# Editing a minibinder against a DUF167 protein

The target was a DUF167 domain-containing protein from a Desulfurococcaceae archaeon.

Target sequence: MPLSELRESILRAIRKNLSETGEGVTLIVRVETGSNESYLTIEGDELVFKTRETSESKLNAVLVGFLSRELRIPSSRIDVVYGHRSHIKRLLVRDVGIEDLEGRLLRAIKLI

Starting minibinder sequence: MRRYRVYQLAEDREEEYDEEQFDRYLRRLERRFGVRIDEDSFRPFRFRIGDREFAATALRIDGRLIVVEELD

A model of the two together, with the target as the first chain:
């Protein structure tokens, strides 16, 4: 299996979850609770955040905090804008270009 | 002469090594992380990304995945 195909497939999957807006980039993430570790990965075409957190009311804060650390973007620039009570969440990352965010996500993803 | 392509996903870094360079790379990893690395350390991993399933030979060290492909 060629490495170029793996990298390009990861990038393609990431791009399917990103959309440009006037304020920045929106990002779609599915959350899975109760995992043994907390990390961001790809499953099919989805960005999936696995988290140890089991409390539904804390998922938004946990996700934003995780993304802030991993993407090195201040948490004040990351908001959940849709899906506050859903495991499929849409976030707005302000003041970032889509290619820049794509690259940060590529480096943040773990394949397990 | 065998050549290897090495991809470090966490660093988004791809490099190509000949056999001697690859061996030195592995010895550096051993020293850095305090582990032994031999042929048995590399395992197949399977990933489903998009509508495709990938099989890659890889080494997992310190929570990182290092993907290796032998070049023809």
């Amino acid at each position: 299996m060629p490495l170029s195909e793996l990298r390009e497939s990861i990038l393609r999957a990431i791009r399917k979850n990103l959309s440009e807006t006037g304020e920045g980039v929106t990002l779609i993430v599915r959350v899975e609770t109760g995992s043994n570790e907390s990390y961001l990965t790809i499953e099919g075409d989805e960005l999936v955040f696995k988290t140890r957190e089991t409390s539904e009311s804390k998922l938004n804060a946990v996700l934003v905090g995780f993304l802030s650390r991993e993407l090195r973007i201040p948490s004040s620039r990351i908001d959940v804008v849709y899906g506050h009570r859903s495991h499929i969440k849409r976030l707005l990352v302000r003041d970032v270009g889509i290619e820049d965010l794509e690259g940060r996500l590529l480096r943040a993803i773990k394949l397990i | 002469m065998r050549r290897y392509r090495v991809y470090q996903l966490a660093e988004d870094r791809e490099e190509e090594y000949d056999e001697e360079q690859f061996d030195r790379y592995l010895r550096r990893l051993e020293r850095r992380f305090g582990v032994r690395i031999d042929e048995d350390s590399f395992r197949p991993f399977r990933f489903r990304i998009g509508d495709r399933e990938f099989a890659a030979t890889a080494l997992r060290i310190d929570g990182r995945l290092i993907v290796v492909e032998e070049l023809d």

None of these binders was made or tested in a laboratory, so every structure and every effect on binding is a prediction.

## 1. A10T and R52A

The first variant tried A10T with R52A, and predicted binding dropped. Binder Arg52, on strand 4, had formed a salt bridge with target Glu5, while binder Ala10, in a loop, only grazed target Arg107. Alanine cannot pair with a carboxylate, so losing the bridge was a plausible cause. However, the variant could not be placed reliably on the target, and either edit could have been responsible. Neither was kept.

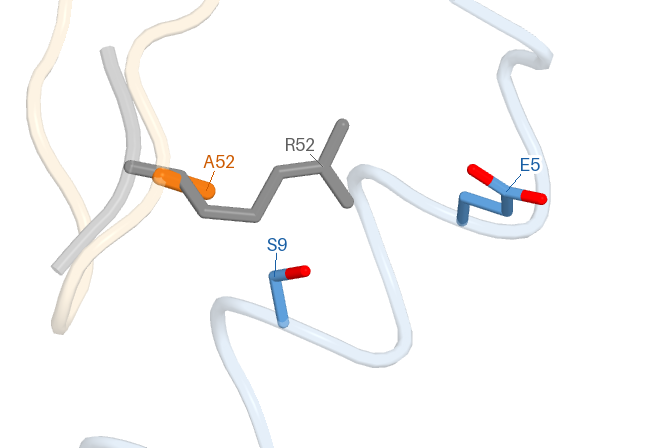
R52A beside target Glu5 and Ser9, with the old side chain in gray, the new one in orange and target residues in blue. Dashes in these pictures mark polar contacts in a single prediction; the text counts only contacts that most of the models share.

## 2. R5E

In summary, R5E was predicted to be roughly neutral. Binder Arg5, on strand 1, had rested against target Leu3; the glutamate's contacts were uncertain because the modelled complex was unreliable. Tolerance of a charge reversal suggested that the positive charge contributed little here. The starting design remained the best design so far.

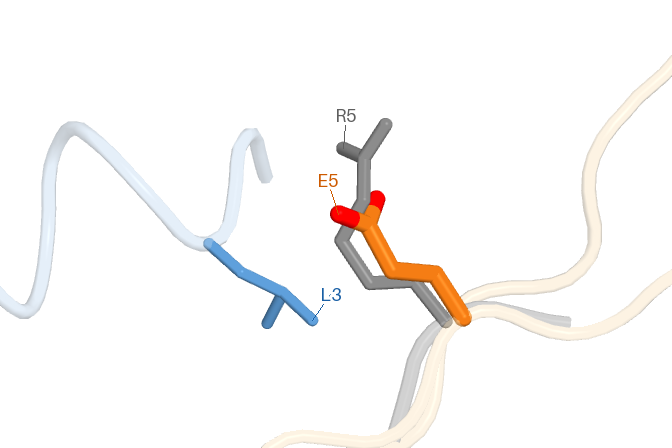
R5E shown with target Leu3.

## 3. I49A

When I49A was introduced, the predicted verdict was a large improvement in binding. Binder Ile49, on strand 3, had lain against Ser9 and Ile10 of a target helix. Alanine made no consistent contact, and the binder shifted position.

Binder Leu9, in a loop, left target Leu111 and settled against target Arg7 and Ile10, gaining a backbone hydrogen bond to that arginine. Binder Asp12 lost its salt bridge with target Arg7 and its contact with target Leu106. The bulky, branched isoleucine may have been obstructing a better overall fit. I49A was carried forward.

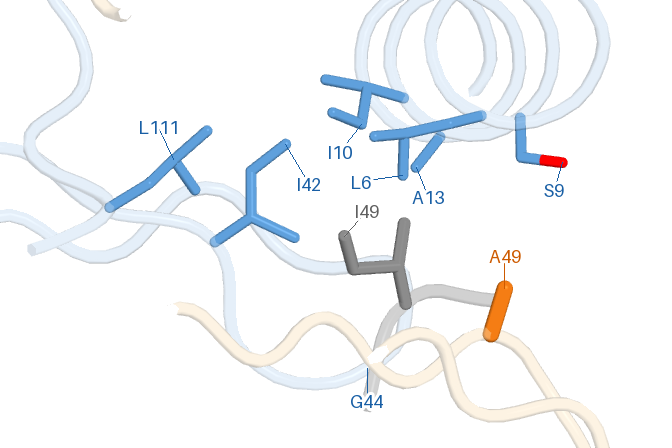
I49A with nearby target residues, including Ser9, Ile10, Ala13 and Gly44.

## 4. L59I

With L59I in place, predicted binding fell sharply. On binder strand 4, leucine and isoleucine alike only brushed target Ile112, so the contacts did not explain the loss. Isoleucine branches closer to the backbone and might have disturbed the binder's own packing. The edit was discarded.

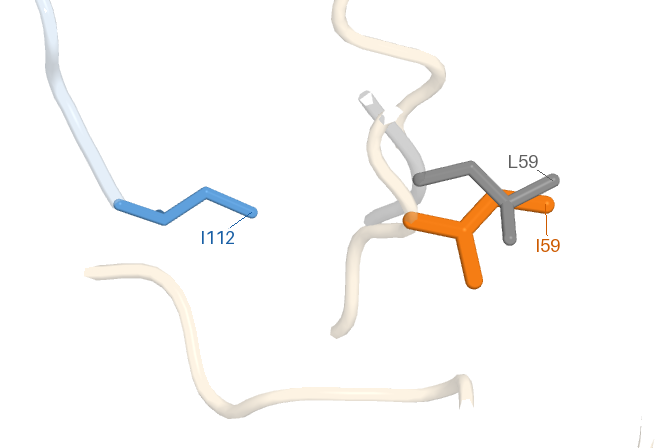
L59I shown with target Ile112.

## 5. Y7L

Upon the Y7L edit, the complex was predicted to form far less readily. Binder Tyr7, on strand 1, had leaned on target Leu3 and Arg7, and the variant had no dependable binding position. A flat aromatic ring can cover both a leucine and an arginine's long side chain, and the smaller replacement probably lacked that reach. Tyrosine stayed.

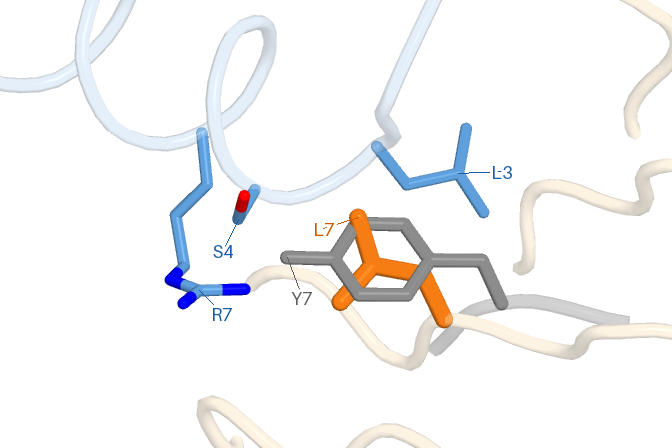
Y7L beside target Leu3, Ser4 and Arg7.

## 6. F47E

This variant tried F47E, and modelled binding dropped steeply. In the best design so far, binder Phe47 on strand 3 sat among target Leu6, Ser9, Ile10 and Ile42, a mostly hydrophobic patch. No trustworthy arrangement emerged with glutamate. Burying a charge there would probably cost its interactions with water and return little. The edit was rejected.

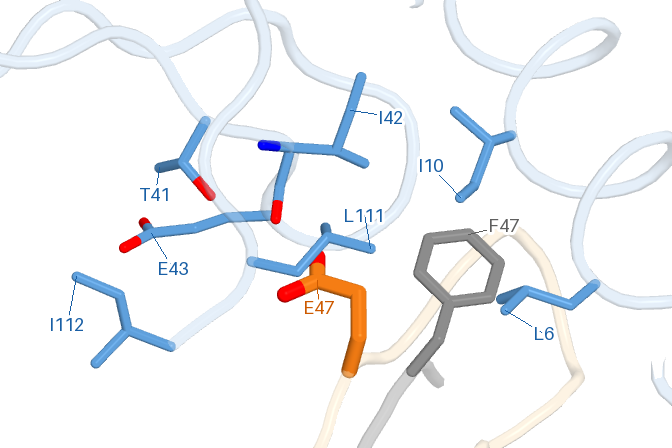
F47E amid target residues including Leu6, Ile10, Ile42 and Leu111.

## 7. F47L and R60F

Together, F47L and R60F amounted to a large predicted setback. The first edit removed the binder's ring from the patch around target Leu6 and Ile10. The second replaced binder Arg60, on strand 4, which had touched target Lys110 and Ile112 despite sharing the lysine's positive charge. Both replacements were hydrophobic, but the variant's placement was too uncertain to show their contacts. Neither edit could be blamed alone, and both were dropped.

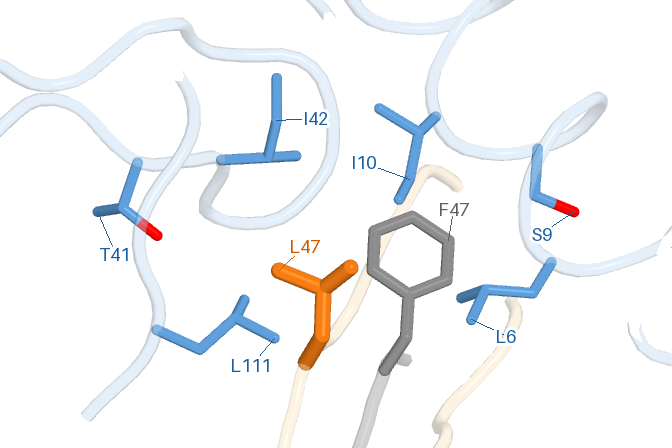
F47L with target residues including Leu6, Ser9, Ile10 and Ile42.

## 8. A10M

Once A10M was introduced, the computed verdict was impaired binding. Binder Ala10 had contacted target Arg107 and made a backbone hydrogen bond to target Arg7. Methionine reached both Leu106 and Arg107 of the target but lost that bond.

Elsewhere, binder Phe47 gained contact with target Leu111, while binder Leu9 left target Ile10 and binder Arg60 lost its packing against target Lys110 and Ile112. Accommodating the long side chain apparently cost more than it gained, and the edit was not kept.

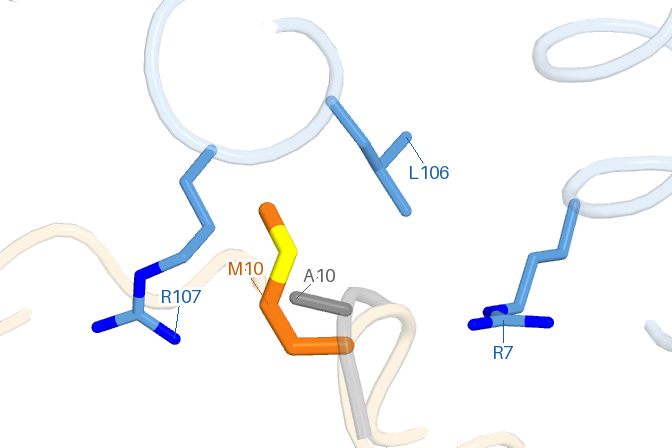
A10M beside target Arg7, Leu106 and Arg107.

## 9. Y7F and E69Y

With Y7F and E69Y in place, expected binding fell a long way. Binder Tyr7, against target Leu3 and Arg7, lost its hydroxyl. Binder Glu69, on strand 5 and only just reaching target Leu3, became a large aromatic residue. The new complex could not be modelled with confidence. The missing hydroxyl, the lost charge or crowding might each have mattered, and neither edit was retained.

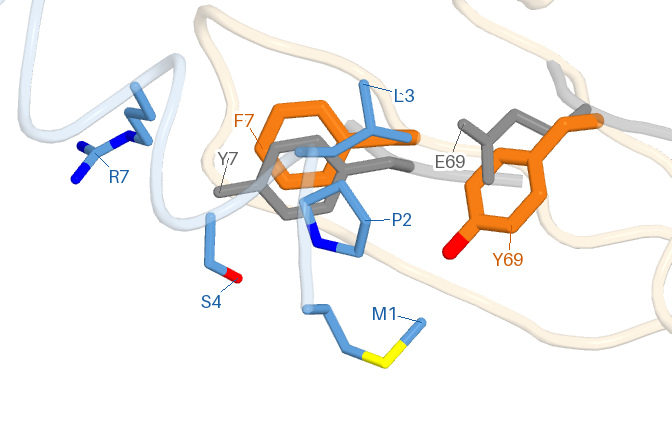
Y7F and E69Y with target Met1, Pro2, Leu3, Ser4 and Arg7.

## 10. R60Q

Upon the R60Q edit, the complex was predicted to form more readily. Binder Arg60 had held a positive charge close to target Lys110. Glutamine kept the contact with target Ile112 and hydrogen-bonded to the backbone of target Ile109, Leu111 and Ile112. Its neutral amide, both a donor and an acceptor, probably suited this terminal loop while relieving repulsion.

Binder Glu53 also gained a backbone-to-backbone hydrogen bond with target Met1, and binder Phe54 met target Pro2. Binder Arg5 left target Leu3, and binder Ala10 lost its bond to target Arg7. R60Q joined I49A in the best design so far.

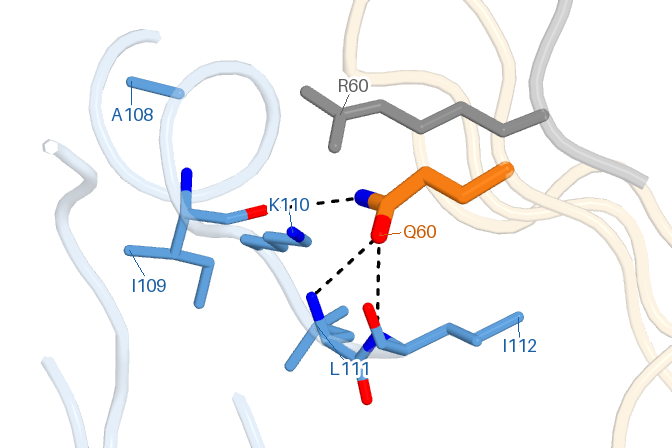
R60Q alongside target residues Ala108 through Ile112.

## 11. V67A

V67A was tried next, and predicted binding dropped heavily. Binder Val67, on strand 5, had only skimmed target Leu3 and Leu6, whereas alanine sat more firmly against that Leu3. Other contacts rearranged: binder Phe47, for example, traded target Ser9 for Leu111, and binder Arg43 and Arg52 lost target Ile112 and Met1, respectively. Valine's bulk may have supported the surrounding surface, though the mixed gains and losses gave no clear answer. Valine stayed.

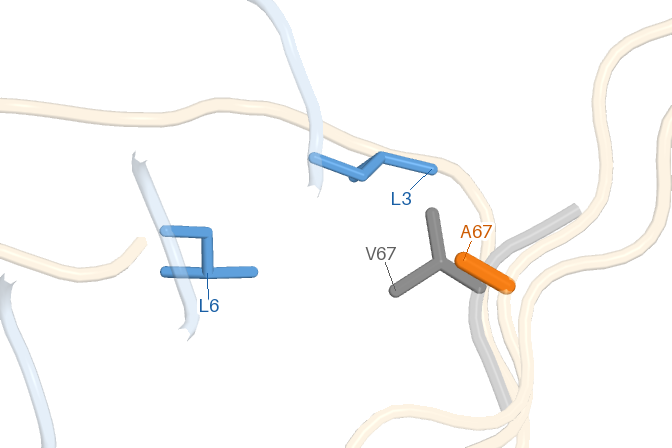
V67A beside target Leu3 and Leu6.

## 12. E14N and E53V

The prediction for E14N with E53V was, in short, a setback. Binder position 14, on strand 2, remained in marginal contact with target Leu3. Binder position 53, on strand 4, kept its backbone bond with target Met1. Binder Arg64 came near the similarly charged target Arg107, but the contacts offered little other explanation. The pair was set aside.

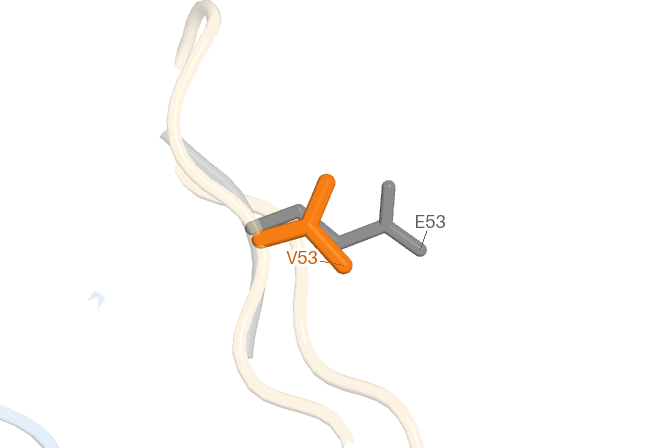
E53V, with no target residue close enough to be drawn.

## 13. E53T

When E53T was introduced, the verdict for predicted binding was essentially no change. Binder Thr53 made the same hydrogen bond with target Met1 as glutamate had. That bond joined two backbones, which probably explained why a different side chain was tolerated. The best design so far kept glutamate.

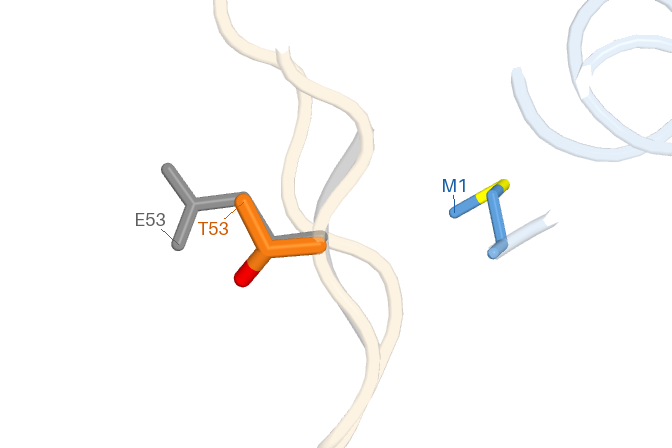
E53T shown with target Met1.

## 14. E14N

With only E14N in place, computed binding fell greatly. Binder Glu14 had scarcely reached target Leu3, and the variant gave no reliable complex, so direct contacts did not account for the loss. Glutamate might have helped stabilize the arginine-rich binder. The loss had been milder with E53V also present in variant 12, suggesting that valine partly compensated. E14N was discarded.

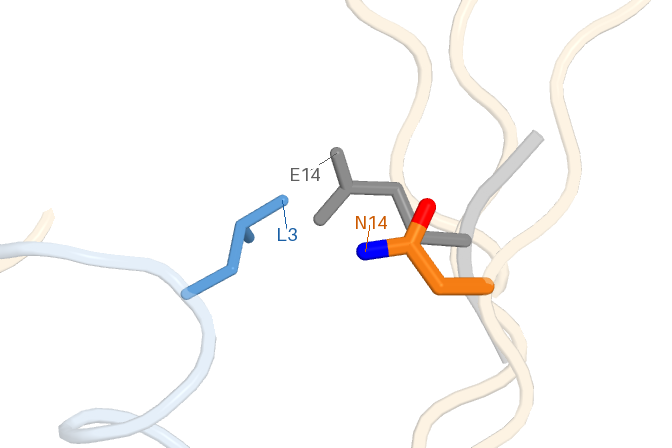
E14N shown with target Leu3.

## 15. Y7L

Upon Y7L, now in the design carrying R60Q, the complex was expected to form much less readily. Binder Tyr7 had contacted just target Leu3 in this background, yet leucine again left the binder's position unresolved. As in variant 5, hydrophobic character alone seemed insufficient to replace tyrosine, which was retained.

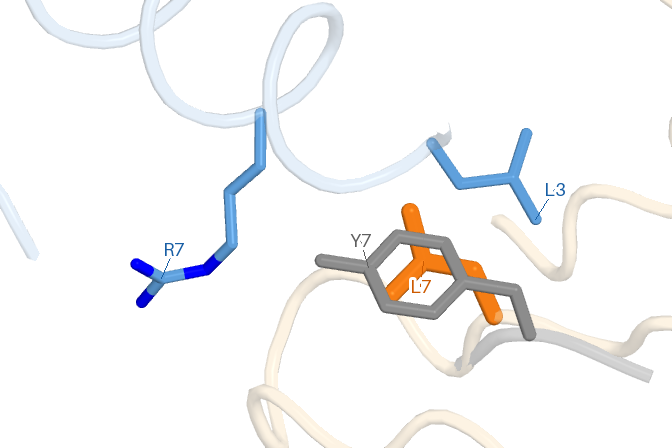
Y7L beside target Leu3 and Arg7.

## 16. L9V

This variant tried L9V, and modelled binding dropped sharply. Binder Leu9 had nestled among Leu6, Arg7, Ile10 and Leu106, spanning two target helices. Valine retained only the packing and backbone hydrogen bond with target Arg7, probably because it was too short to fill the space.

Binder Ala10 gained target Leu106, but binder Glu53 and Gln60 lost their bonds to target Met1 and Ile112, respectively, and binder Phe54 left target Pro2. The edit was rejected.

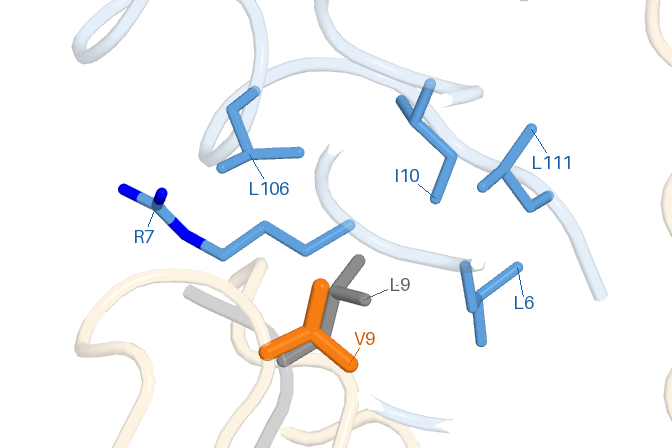
L9V among target Leu6, Arg7, Ile10, Leu106 and Leu111.

## 17. A58N

Overall, A58N was a large predicted setback. Binder Ala58, on strand 4, had lightly touched target Ile112, and asparagine lightly touched target Leu111 instead. Despite some gains, including binder Phe47 against target Ile42 and Leu111, binder Arg43 lost target Ile112, and binder Arg52 and Glu53 both lost target Met1. The larger, polar side chain may have unsettled the fit beside these hydrophobic residues. Alanine stayed.

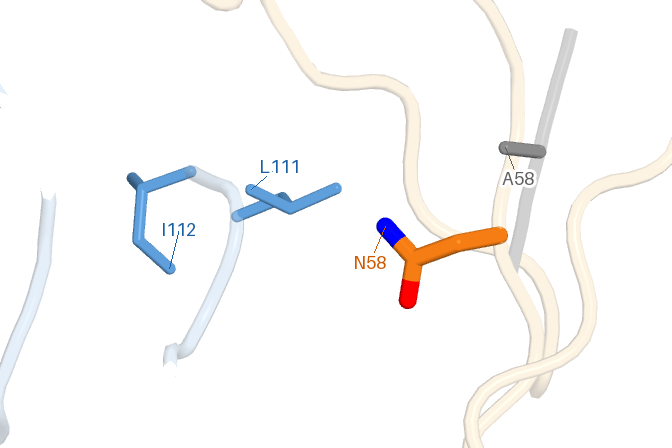
A58N beside target Leu111 and Ile112.

## 18. A10I and E53V

When A10I and E53V were introduced together, the predicted verdict was improved binding. Binder Ile10 added target Leu106 to alanine's existing contact with target Arg107, and binder Val53 preserved the backbone bond with target Met1. The gain came although binder Arg64 approached target Arg107 and binder Gln60 lost its packing against target Ile112.

Isoleucine offered more hydrophobic surface, and valine generally suits strands, but neither edit was tested alone. Methionine had reached the same target pair in variant 8 and fared worse, so shape, the accompanying edit or the changed background probably mattered. Both edits were kept.

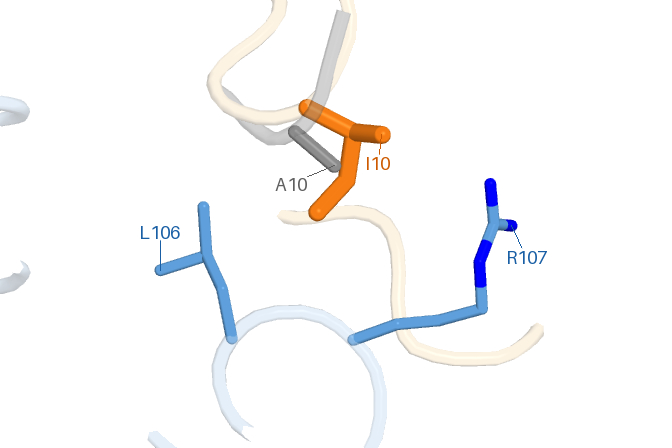
A10I beside target Leu106 and Arg107.

## The best design and what the target favored

Variant 18 was the best overall, carrying A10I, I49A, E53V and R60Q. Its interface was modelled with confidence, and its predicted binding was far better than that of the starting design.

Final sequence: MRRYRVYQLIEDREEEYDEEQFDRYLRRLERRFGVRIDEDSFRPFRFRAGDRVFAATALQIDGRLIVVEELD

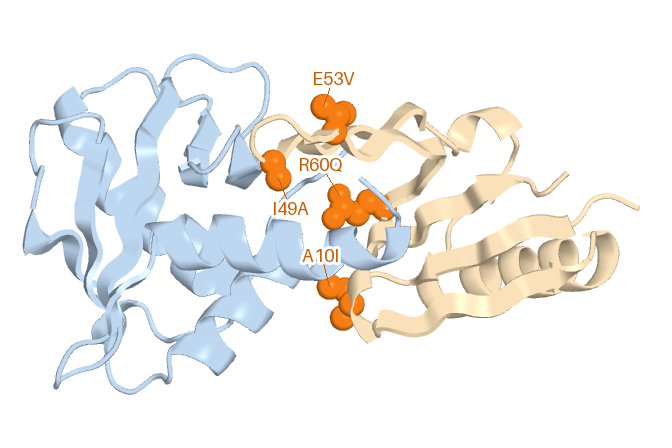
The whole final complex, with the target in pale blue, the binder in pale orange and the side chains changed by A10I, I49A, E53V and R60Q as orange spheres.

The predictions favored a closely fitted hydrophobic surface. Binder Tyr7 covered target Leu3, binder Leu9 reached across target Leu6, Ile10 and Leu106, and binder Phe47 lay against target Leu6, Ser9 and Ile10. Binder Phe45, Phe54 and Leu65 extended this surface toward the target's two ends, although no edit tested them.

Around that surface, the predictions favored a small residue at binder position 49 and a neutral hydrogen-bonding side chain at position 60, facing the backbone of the target's terminal loop. Branched hydrophobic residues at binder positions 10 and 53 were favored as a pair. The salt bridge from binder Arg52 to target Glu5 was present in the best design, though its value was never isolated.

The predictions argued against a negative charge at binder position 47, leucine at 7, a shorter side chain at 9 and methionine at 10. They also favored leaving binder Glu14, Ala58, Leu59 and Val67 alone: each made little contact with the target, yet a modest edit to any one caused a large loss in predicted binding.